The binder covers a patch of short strands and flanking loops on an SH3 domain-containing protein from Streptomyces, a surface that mixes tyrosines with charged side chains. The binder is a nanobody of 116 residues.

Target sequence: MPTAAVAAPACTHPSHTNNSSSYGYVLVDALARRSGPSTSCDAYGYANRNAKVYFHCYVVGESIDGEPNWIWGRIEGTQQEGWFSMKYLNNRGVFTNHC

Starting binder sequence: QVQLQESGGGLVQAGGSLRLSCVASGRISSDRIMVWFRQAPGKERKFVAAIEGGGTFYAESVKGRFTISRDNAKNTVHLQMNSLKPEDTAVYYCHSQNRAGPGGYWGKGTQVTVSS

Backbone model:
């Protein structure tokens, strides 16, 4: 018997801090920066393809196509911060610390 | 599988207004993100506005001047563009994507030209 569709996890708002020196670039035309690490969270806005994002720290959140990590980051040259799925950022490097 | 068709572009003087429409040929779930992008000659395609579950979002360059809206009953998204400037000149594209990110559909684009 088919079961009910699995909903995205409820939105949470984990603590975050800038404790990493890594960065990456947006791989898609519009990547949401969200209020929490789930698609159930409201977006603050969207980053353009190739935007540089400084990675402040990461948490485990909603898995996006097998990628469970979300980054709290800031778009270079702006004050625009938020949670980004790491699935659509390059350079998911070893220098990104847990929040 | 949907196809998106933009309309409403044209030539307008600076300070003027235009209203773009994007009509989908098939059902679009109300939980998809509908986005307007624009591409000026020789430039990369840039985000303009998005509507997601009733929330609206704008690039800084258009905040206060542009308004995105969605009519789910008609599978239509609109972009009301007021106080137009020459730098708004571009091909405007409608895009539909899921909340997680890419994998969406693109329209063919509609030209907006703002003369001084």
């Amino acid at each position: 018997m088919p079961t009910a569709a699995v909903a995205a996890p409820a939105c949470t708002h984990p603590s975050h801090t800038n404790n990493s020196s890594s960065y990456g670039y947006v791989l898609v035309d519009a990547l949401a920066r969200r209020s929490g690490p789930s698609t159930s969270c409201d977006a603050y806005g969207y980053a353009n393809r190739n935007a540089k994002v400084y990675f402040h720290c990461y948490v485990v959140g909603e898995s996006i196509d097998g990628e469970p990590n979300w980054i709290w980051g800031r778009i270079e040259g702006t004050q625009q911060e938020g949670w980004f799925s790491m699935k659509y950022l390059n350079n998911r490097g070893v220098f990104t610390n847990h929040c | 599988q949907v196809q998106l068709q933009e309309s409403g572009g044209g030539l307008v003087q600076a300070g003027g207004s235009l209203r773009l429409s994007c009509v989908a040929s098939g059902r679009i779930s109300s939980d998809r993100i509908m986005v307007w992008f624009r591409q000026a000659p020789g430039k990369e395609r840039k985000f303009v506005a998005a509507i997601e579950g009733g929330g609206t979002f704008y690039a800084e360059s258009v905040k206060g001047r542009f308004t995105i809206s969605r009519d789910n009953a008609k599978n239509t998204v609109h972009l009301q563009m007021n106080s137009l400037k020459p730098e708004d000149t571009a091909v405007y594209y409608c895009h539909s994507q899921n909340r997680a990110g890419p994998g969406g559909y693109w329209g063919k684009g509609t030209q907006v030209t703002v003369s001084s």

Numbering runs sequentially along each chain and follows no antibody scheme. The structures and binding outcomes described here all come from computation, and none has been measured. Each step tries one or more replacements on the working design, the best binder so far.

## Step 1: F57V/R99Q

The binder's Phe57, in CDR2, lies along target residues Ala43 to Tyr46. Its Arg99, in CDR3, hydrogen-bonds to the target backbone at Thr39 and Cys41. Is F57V/R99Q bad news for binding?

Yes, the prediction is worse. Val57 reaches only Tyr44, and Gln99 rests on Thr39 without either of those bonds. Both losses could matter, and this step cannot separate them.

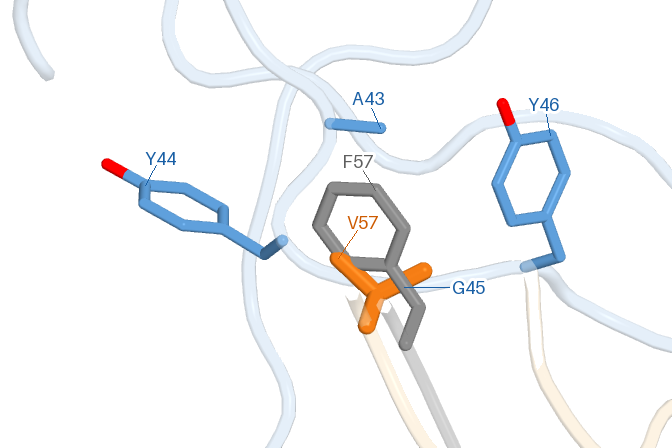
F57V beside target Ala43 to Tyr46, with the old side chain gray, the new one orange and target residues blue. Dashes in these pictures mark polar contacts in a single prediction; some don't hold up in repeat predictions, and the text doesn't count them.

## Step 2: R99D

Besides bonding to the target backbone, the binder's Arg99 sits near another positive charge, target Arg34. Is binding preserved in the R99D variant?

No, predicted binding is greatly reduced, and no reliable pose emerges. An acid might seem a better neighbor for Arg34, but aspartate is short and its side chain cannot donate hydrogen bonds to backbone carbonyls, which may matter more.

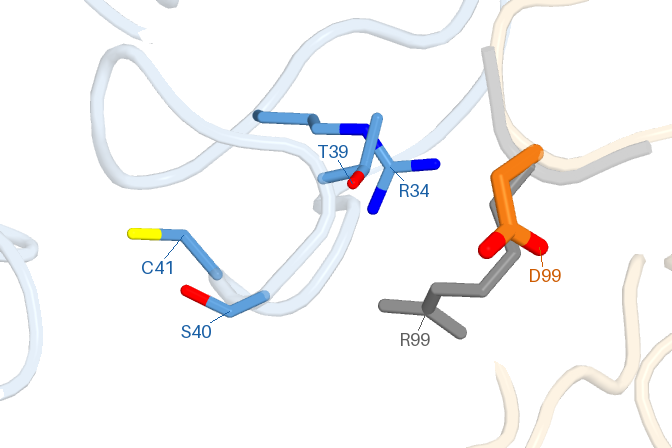
R99D with target Arg34, Thr39, Ser40 and Cys41.

## Step 3: G55R/G101T

The binder's Gly55, in CDR2, has no consistent partner, and Gly101, in CDR3, only grazes target Tyr88. Would G55R/G101T make the binder better?

Probably, yes: the prediction improves, and this becomes the working design. Arg55 lies against target Asp42 and forms a salt bridge with it, while Thr101 hydrogen-bonds to target Asp65. Both engage acidic loop residues, so either could supply the gain.

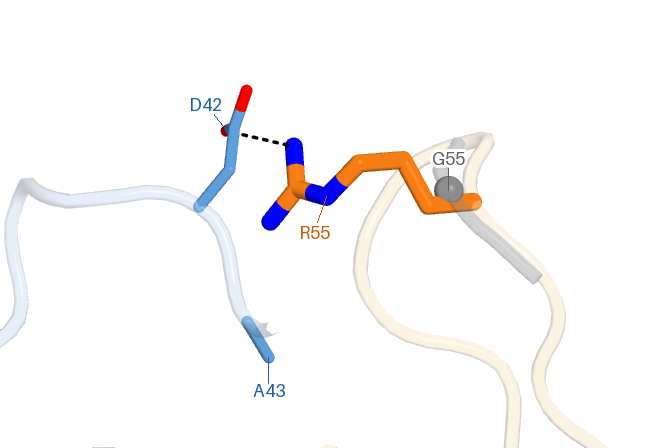
G55R with target Asp42 and Ala43.

## Step 4: I33L/F57Y

The binder's Ile33, in CDR1, rests on target Tyr46, which Phe57 also touches along with Ala43 and Tyr44. Is I33L/F57Y a gain, a loss or neutral for binding?

A large predicted loss, with no dependable placement on the target. Leucine moves a branch point and tyrosine adds a hydroxyl. Either might upset a close fit around Tyr46.

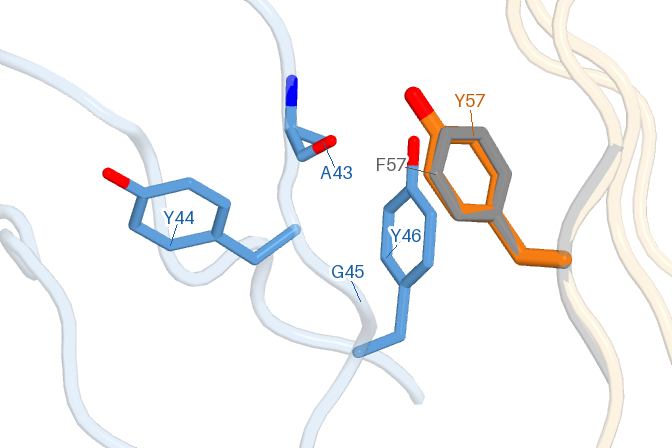
F57Y laid onto the earlier design's pose, beside target Ala43 to Tyr46.

## Step 5: F57T

The ring of binder Phe57 spans target Ala43, Tyr44 and Tyr46. Does F57T sacrifice binding strength?

Yes, predicted strength falls sharply. Thr57 touches Tyr44 and hydrogen-bonds to the Ala43 backbone but misses Tyr46. The interface also shifts: binder Ile33 leaves Tyr46, and framework residues Val35 and Phe37 move against it. The broad ring probably helps seat the binder on this strand.

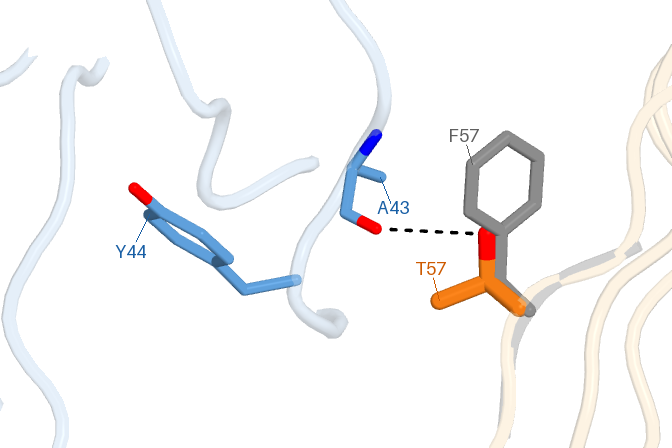
F57T with target Ala43 and Tyr44, the old binder laid onto the new pose.

## Step 6: R55P/A100N

The binder's Arg55 pairs with target Asp42, and Ala100, in CDR3, makes a backbone hydrogen bond to target Tyr88. Is R55P/A100N bad news for binding?

Yes, very bad news in the prediction, which offers no trustworthy pose. Proline removes a charge and constrains CDR2, while asparagine adds polar bulk to CDR3. Either could be responsible.

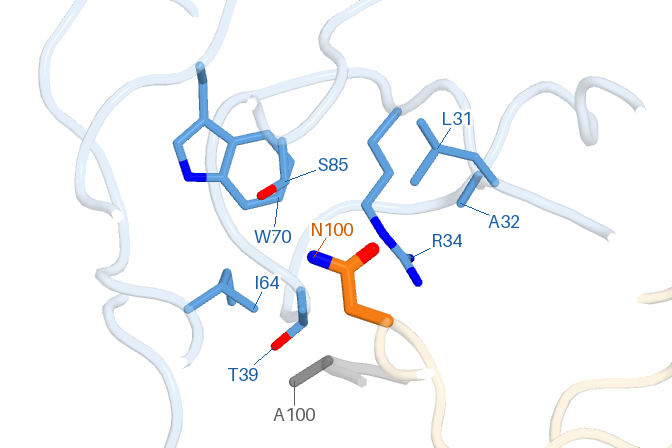
A100N amid target residues including Leu31, Arg34, Ile64 and Trp70.

## Step 7: I33M

The binder's Ile33 sits against the ring of target Tyr46. Is binding preserved with I33M alone?

No, it is predicted to be far weaker, and the binder's placement becomes uncertain. Methionine is also hydrophobic, but it is longer, more flexible and unbranched. Shape therefore seems to count for more here than greasiness alone.

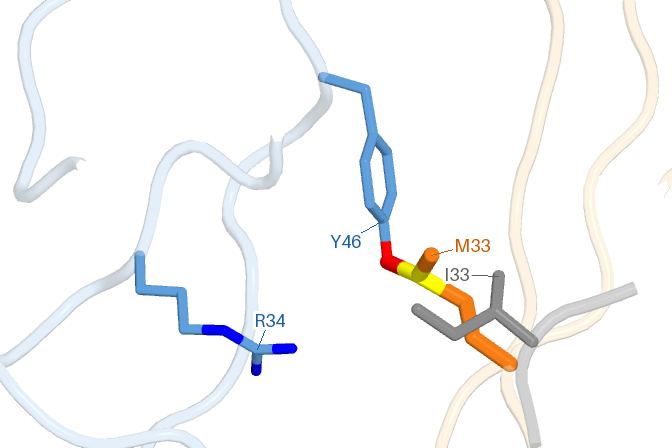
I33M with target Arg34 and Tyr46.

## Step 8: R55K/F57L

In the binder's CDR2, Arg55 forms a salt bridge with target Asp42, and Phe57 covers Ala43, Tyr44 and Tyr46. Would R55K/F57L make the binder better?

Probably not; the prediction looks far worse. Lys55 keeps the salt bridge, but Leu57 misses Tyr46, and binder Val35 takes over from Ile33 against that ring. The resemblance to F57T casts suspicion on leucine, although this pair does not isolate it.

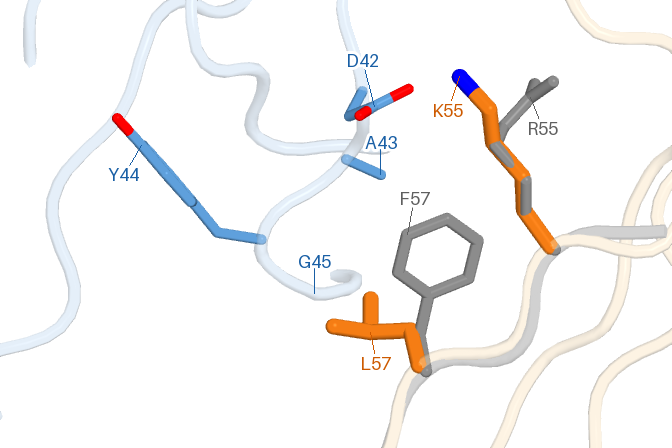
R55K/F57L with target Asp42 to Gly45, the old binder laid onto the new pose.

## Step 9: P102L

The binder's Pro102, in CDR3, nestles against target Val28 and Tyr88. Does P102L count as a gain, a loss or neutral?

A predicted gain, and it joins G55R/G101T in the working design. Leu102 itself only brushes target Asp65 and Tyr88. However, binder Thr101 now lies against Val28 and Tyr88, and Ala100 meets target Ile64. Removing proline's constraint may let the loop settle better.

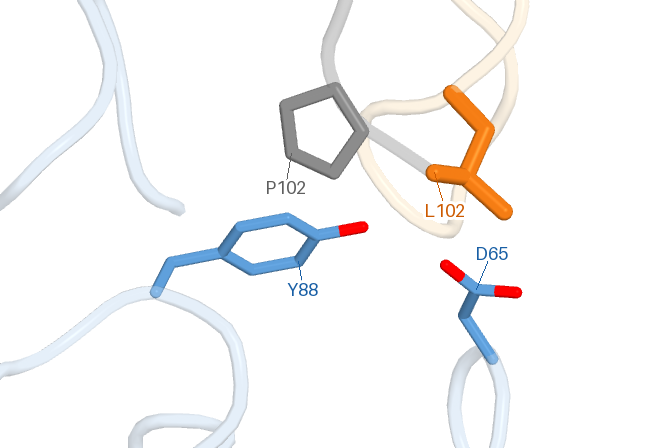
P102L with target Asp65 and Tyr88, the old binder laid onto the new pose.

## Step 10: R99K

The binder's Arg99 leans on target Thr39 and hydrogen-bonds to its backbone, close to target Arg34. Does R99K sacrifice binding strength?

No, computed strength is about the same, and the working design keeps arginine. Lys99 retains the Thr39 contacts, though a backbone bond to Arg34 goes and nearby CDR3 contacts rearrange. Set beside R99D, this suggests that a long, positive hydrogen-bond donor suits the site despite the neighboring like charge.

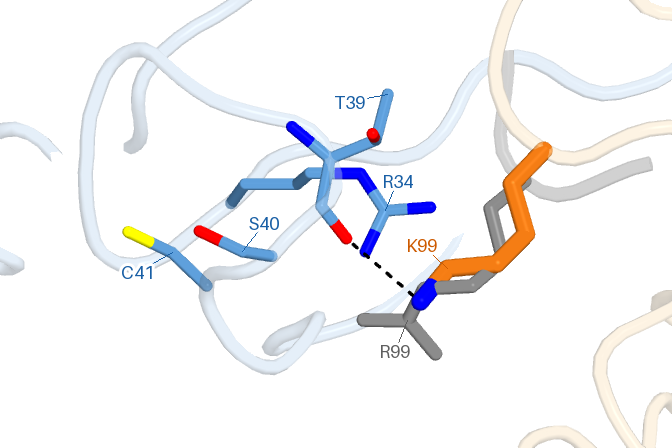
R99K with target Arg34 and Thr39 to Cys41.

## Step 11: A50M/L102M

The binder's Ala50, in CDR2, sits against target Tyr46, while Leu102 lightly touches Asp65 and Tyr88. Is A50M/L102M bad news for binding?

Yes, the computed result is much worse, with no convincing pose. Where alanine already reaches Tyr46, methionine may simply not fit, though an effect from position 102 cannot be excluded.

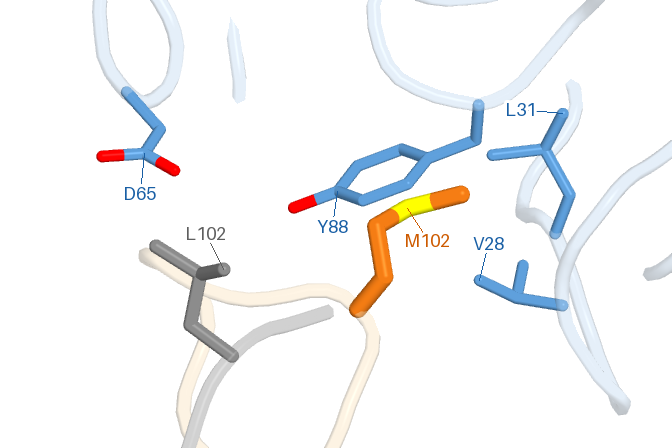
L102M laid onto the earlier design's pose, with target Val28, Leu31, Asp65 and Tyr88.

## Step 12: R55K/T101V

The binder's Arg55 now touches target Asp42 and hydrogen-bonds to the Ala43 backbone, and Thr101 rests on target Val28 and Tyr88. Is binding preserved in the R55K/T101V variant?

Yes, it is essentially preserved in the prediction, and the working design stays as it is. Lys55 forms a salt bridge with Asp42, and Val101 keeps both of threonine's partners. The two side chains are similar in shape, so the threonine hydroxyl appears dispensable.

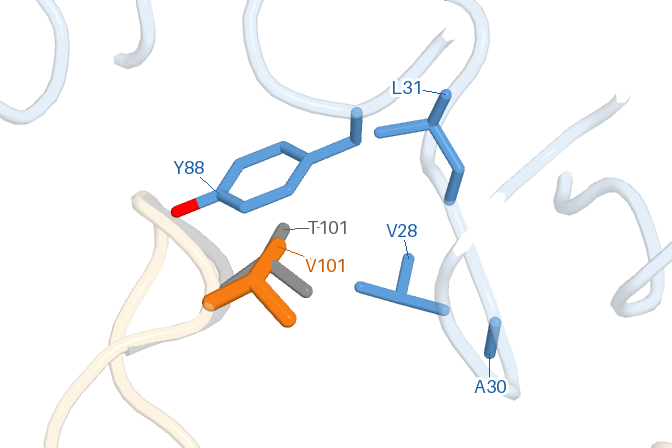
T101V with target Val28, Ala30, Leu31 and Tyr88.

## Step 13: A50P/F57L

The binder's Ala50 and Phe57 both meet target Tyr46, with Phe57 extending along to Ala43. Would A50P/F57L make the binder better?

Probably not; modelled binding looks far worse, and no clear pose remains. Proline could distort the backbone at position 50, and leucine lacks phenylalanine's flat face. Their separate effects are unknown.

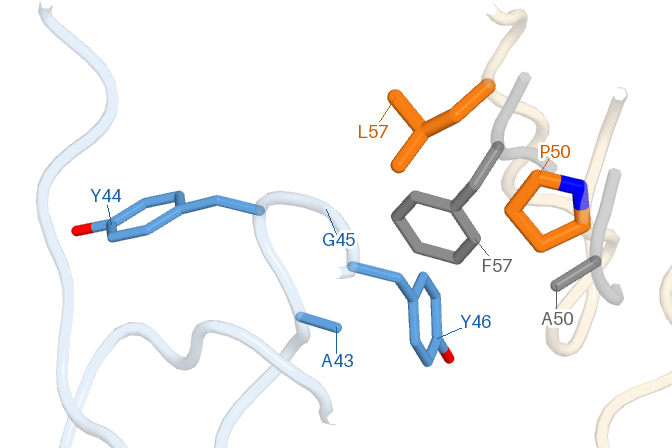
A50P/F57L with target Ala43 to Tyr46.

## Step 14: I33T/T101G

The binder's Ile33 contacts target Tyr46, and Thr101 contacts target Val28 and Tyr88. Is I33T/T101G a gain, a loss or neutral?

A computed gain, so the working design takes Thr33 and returns to Gly101. Thr33 only skims Tyr46, Gly101 makes a backbone hydrogen bond to Tyr88, and binder Arg55 loses its bond to target Ala43. These contacts do not readily explain the improvement, and neither replacement can be credited alone.

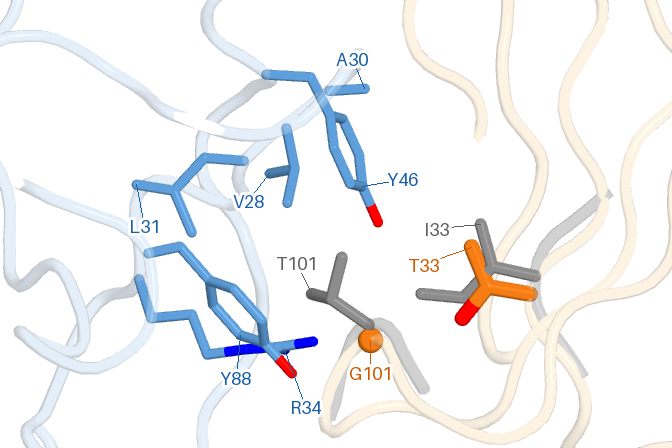
I33T/T101G with target residues including Val28, Arg34, Tyr46 and Tyr88.

## Step 15: E52W

The binder's Glu52, in CDR2, forms a salt bridge with target Arg34 and a hydrogen bond with Tyr46. Does E52W sacrifice binding strength?

Yes, a great deal of predicted strength is lost, along with any reliable pose. Tryptophan is bulky and uncharged, so it probably cannot stand in for a carboxylate that links two target side chains.

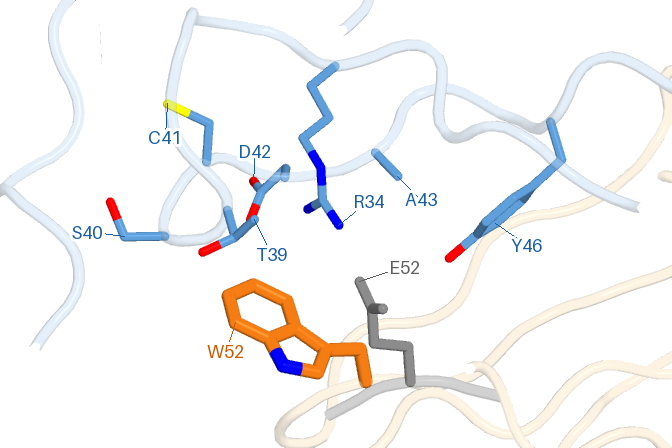
E52W with target residues including Arg34, Asp42 and Tyr46.

## Step 16: R55K

In the working design, binder Arg55 simply rests against target Asp42. Is R55K on its own bad news for binding?

No, the prediction is neither good nor bad, and arginine stays. Lys55 touches Asp42 and forms a salt bridge with it, so either positive side chain seems to serve. This strengthens the suspicion that F57L causes the loss in step 8.

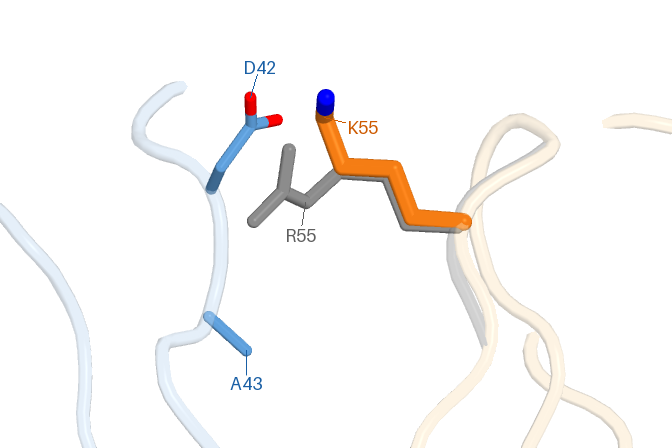
R55K with target Asp42 and Ala43.

## Step 17: E52K/F57Y

The binder's Glu52 links target Arg34 and Tyr46, while Phe57 lies over Ala43, Tyr44 and Tyr46. Is binding preserved in the E52K/F57Y variant?

No, it is expected to drop steeply, and the binder cannot be placed with confidence. Lysine would turn an attraction to Arg34 into a repulsion, and tyrosine's hydroxyl may bring a penalty of its own.

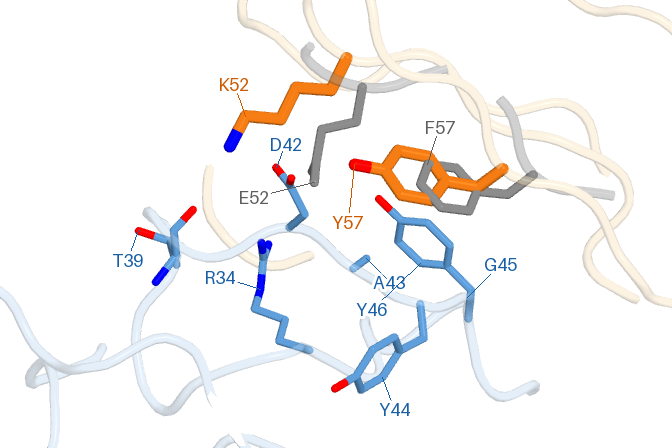
E52K/F57Y with target residues including Arg34, Tyr44 and Tyr46.

## Step 18: G101F

The binder's Gly101 meets target Tyr88 through a backbone hydrogen bond. Would G101F make the binder better?

Probably not; the prediction looks worse. Phe101 presses against target Val28 and Tyr88, but the backbone bond is gone. Binder Thr33 and Arg55 also gain contacts, so more contact is no guarantee of improvement. A large ring may keep CDR3 from its preferred shape.

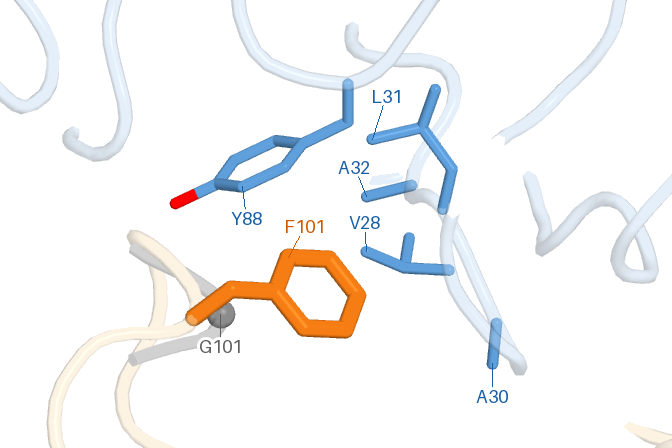
G101F with target Val28, Ala30 to Ala32 and Tyr88.

## Step 19: T33S

The binder's Thr33 makes only glancing contact with target Tyr46. Is T33S a gain, a loss or neutral?

A large predicted loss, even though Ser33 hydrogen-bonds to Tyr46. The contacts do not account for this. Isoleucine and threonine both branch at the beta carbon, whereas serine, methionine and leucine do not, so that branch may support the local structure.

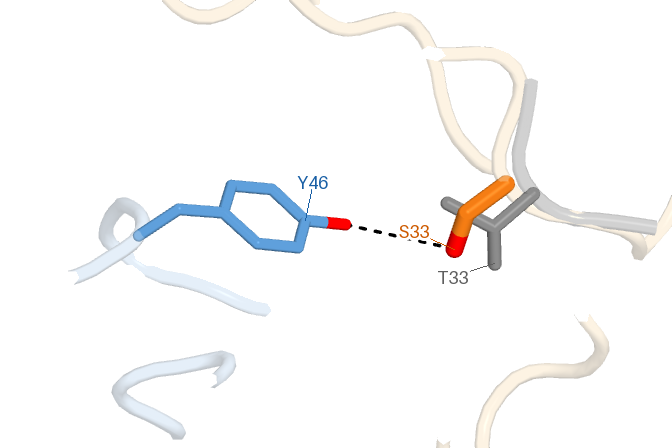
T33S with target Tyr46.

## Which design comes out best?

The working design from step 14 is the best overall, and it is predicted to bind far better than the start. It carries I33T/G55R/P102L, with position 101 back at its original glycine, and its interface is modelled with confidence.

Final binder sequence: QVQLQESGGGLVQAGGSLRLSCVASGRISSDRTMVWFRQAPGKERKFVAAIEGGRTFYAESVKGRFTISRDNAKNTVHLQMNSLKPEDTAVYYCHSQNRAGLGGYWGKGTQVTVSS

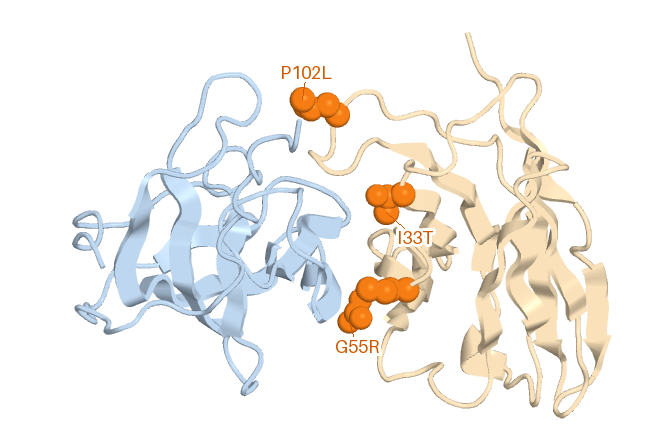
The whole final complex, with the target pale blue, the binder pale orange and the side chains that differ from the start as orange spheres.

## What does this target want from a binder?

The predictions favor a close fit around target Tyr46. On the binder, that means phenylalanine at 57 to cover the strand, glutamate at 52 to link Tyr46 with target Arg34, and a beta-branched residue at 33. A small residue at 50 also looks preferable, although alanine is only ever replaced there alongside another change.

Toward the target's loops, they favor arginine or lysine at binder positions 55 and 99, facing target Asp42 and the Thr39 backbone respectively. In CDR3, leucine does better than proline at 102, while small residues at 100 and 101 make backbone bonds to target Tyr88. Threonine and valine are also tolerated at 101.

The binder's framework completes the modelled interface, though no step tests it. Phe37, Arg45 and Trp106 gather around target Asp29, Phe47 meets target Tyr46 and Asn48, and Glu44 hydrogen-bonds to target Asn50.

The predictions argue against giving up the binder's ring at 57 or its acid at 52, and against aspartate at 99, methionine or serine at 33, and a bulky ring at 101.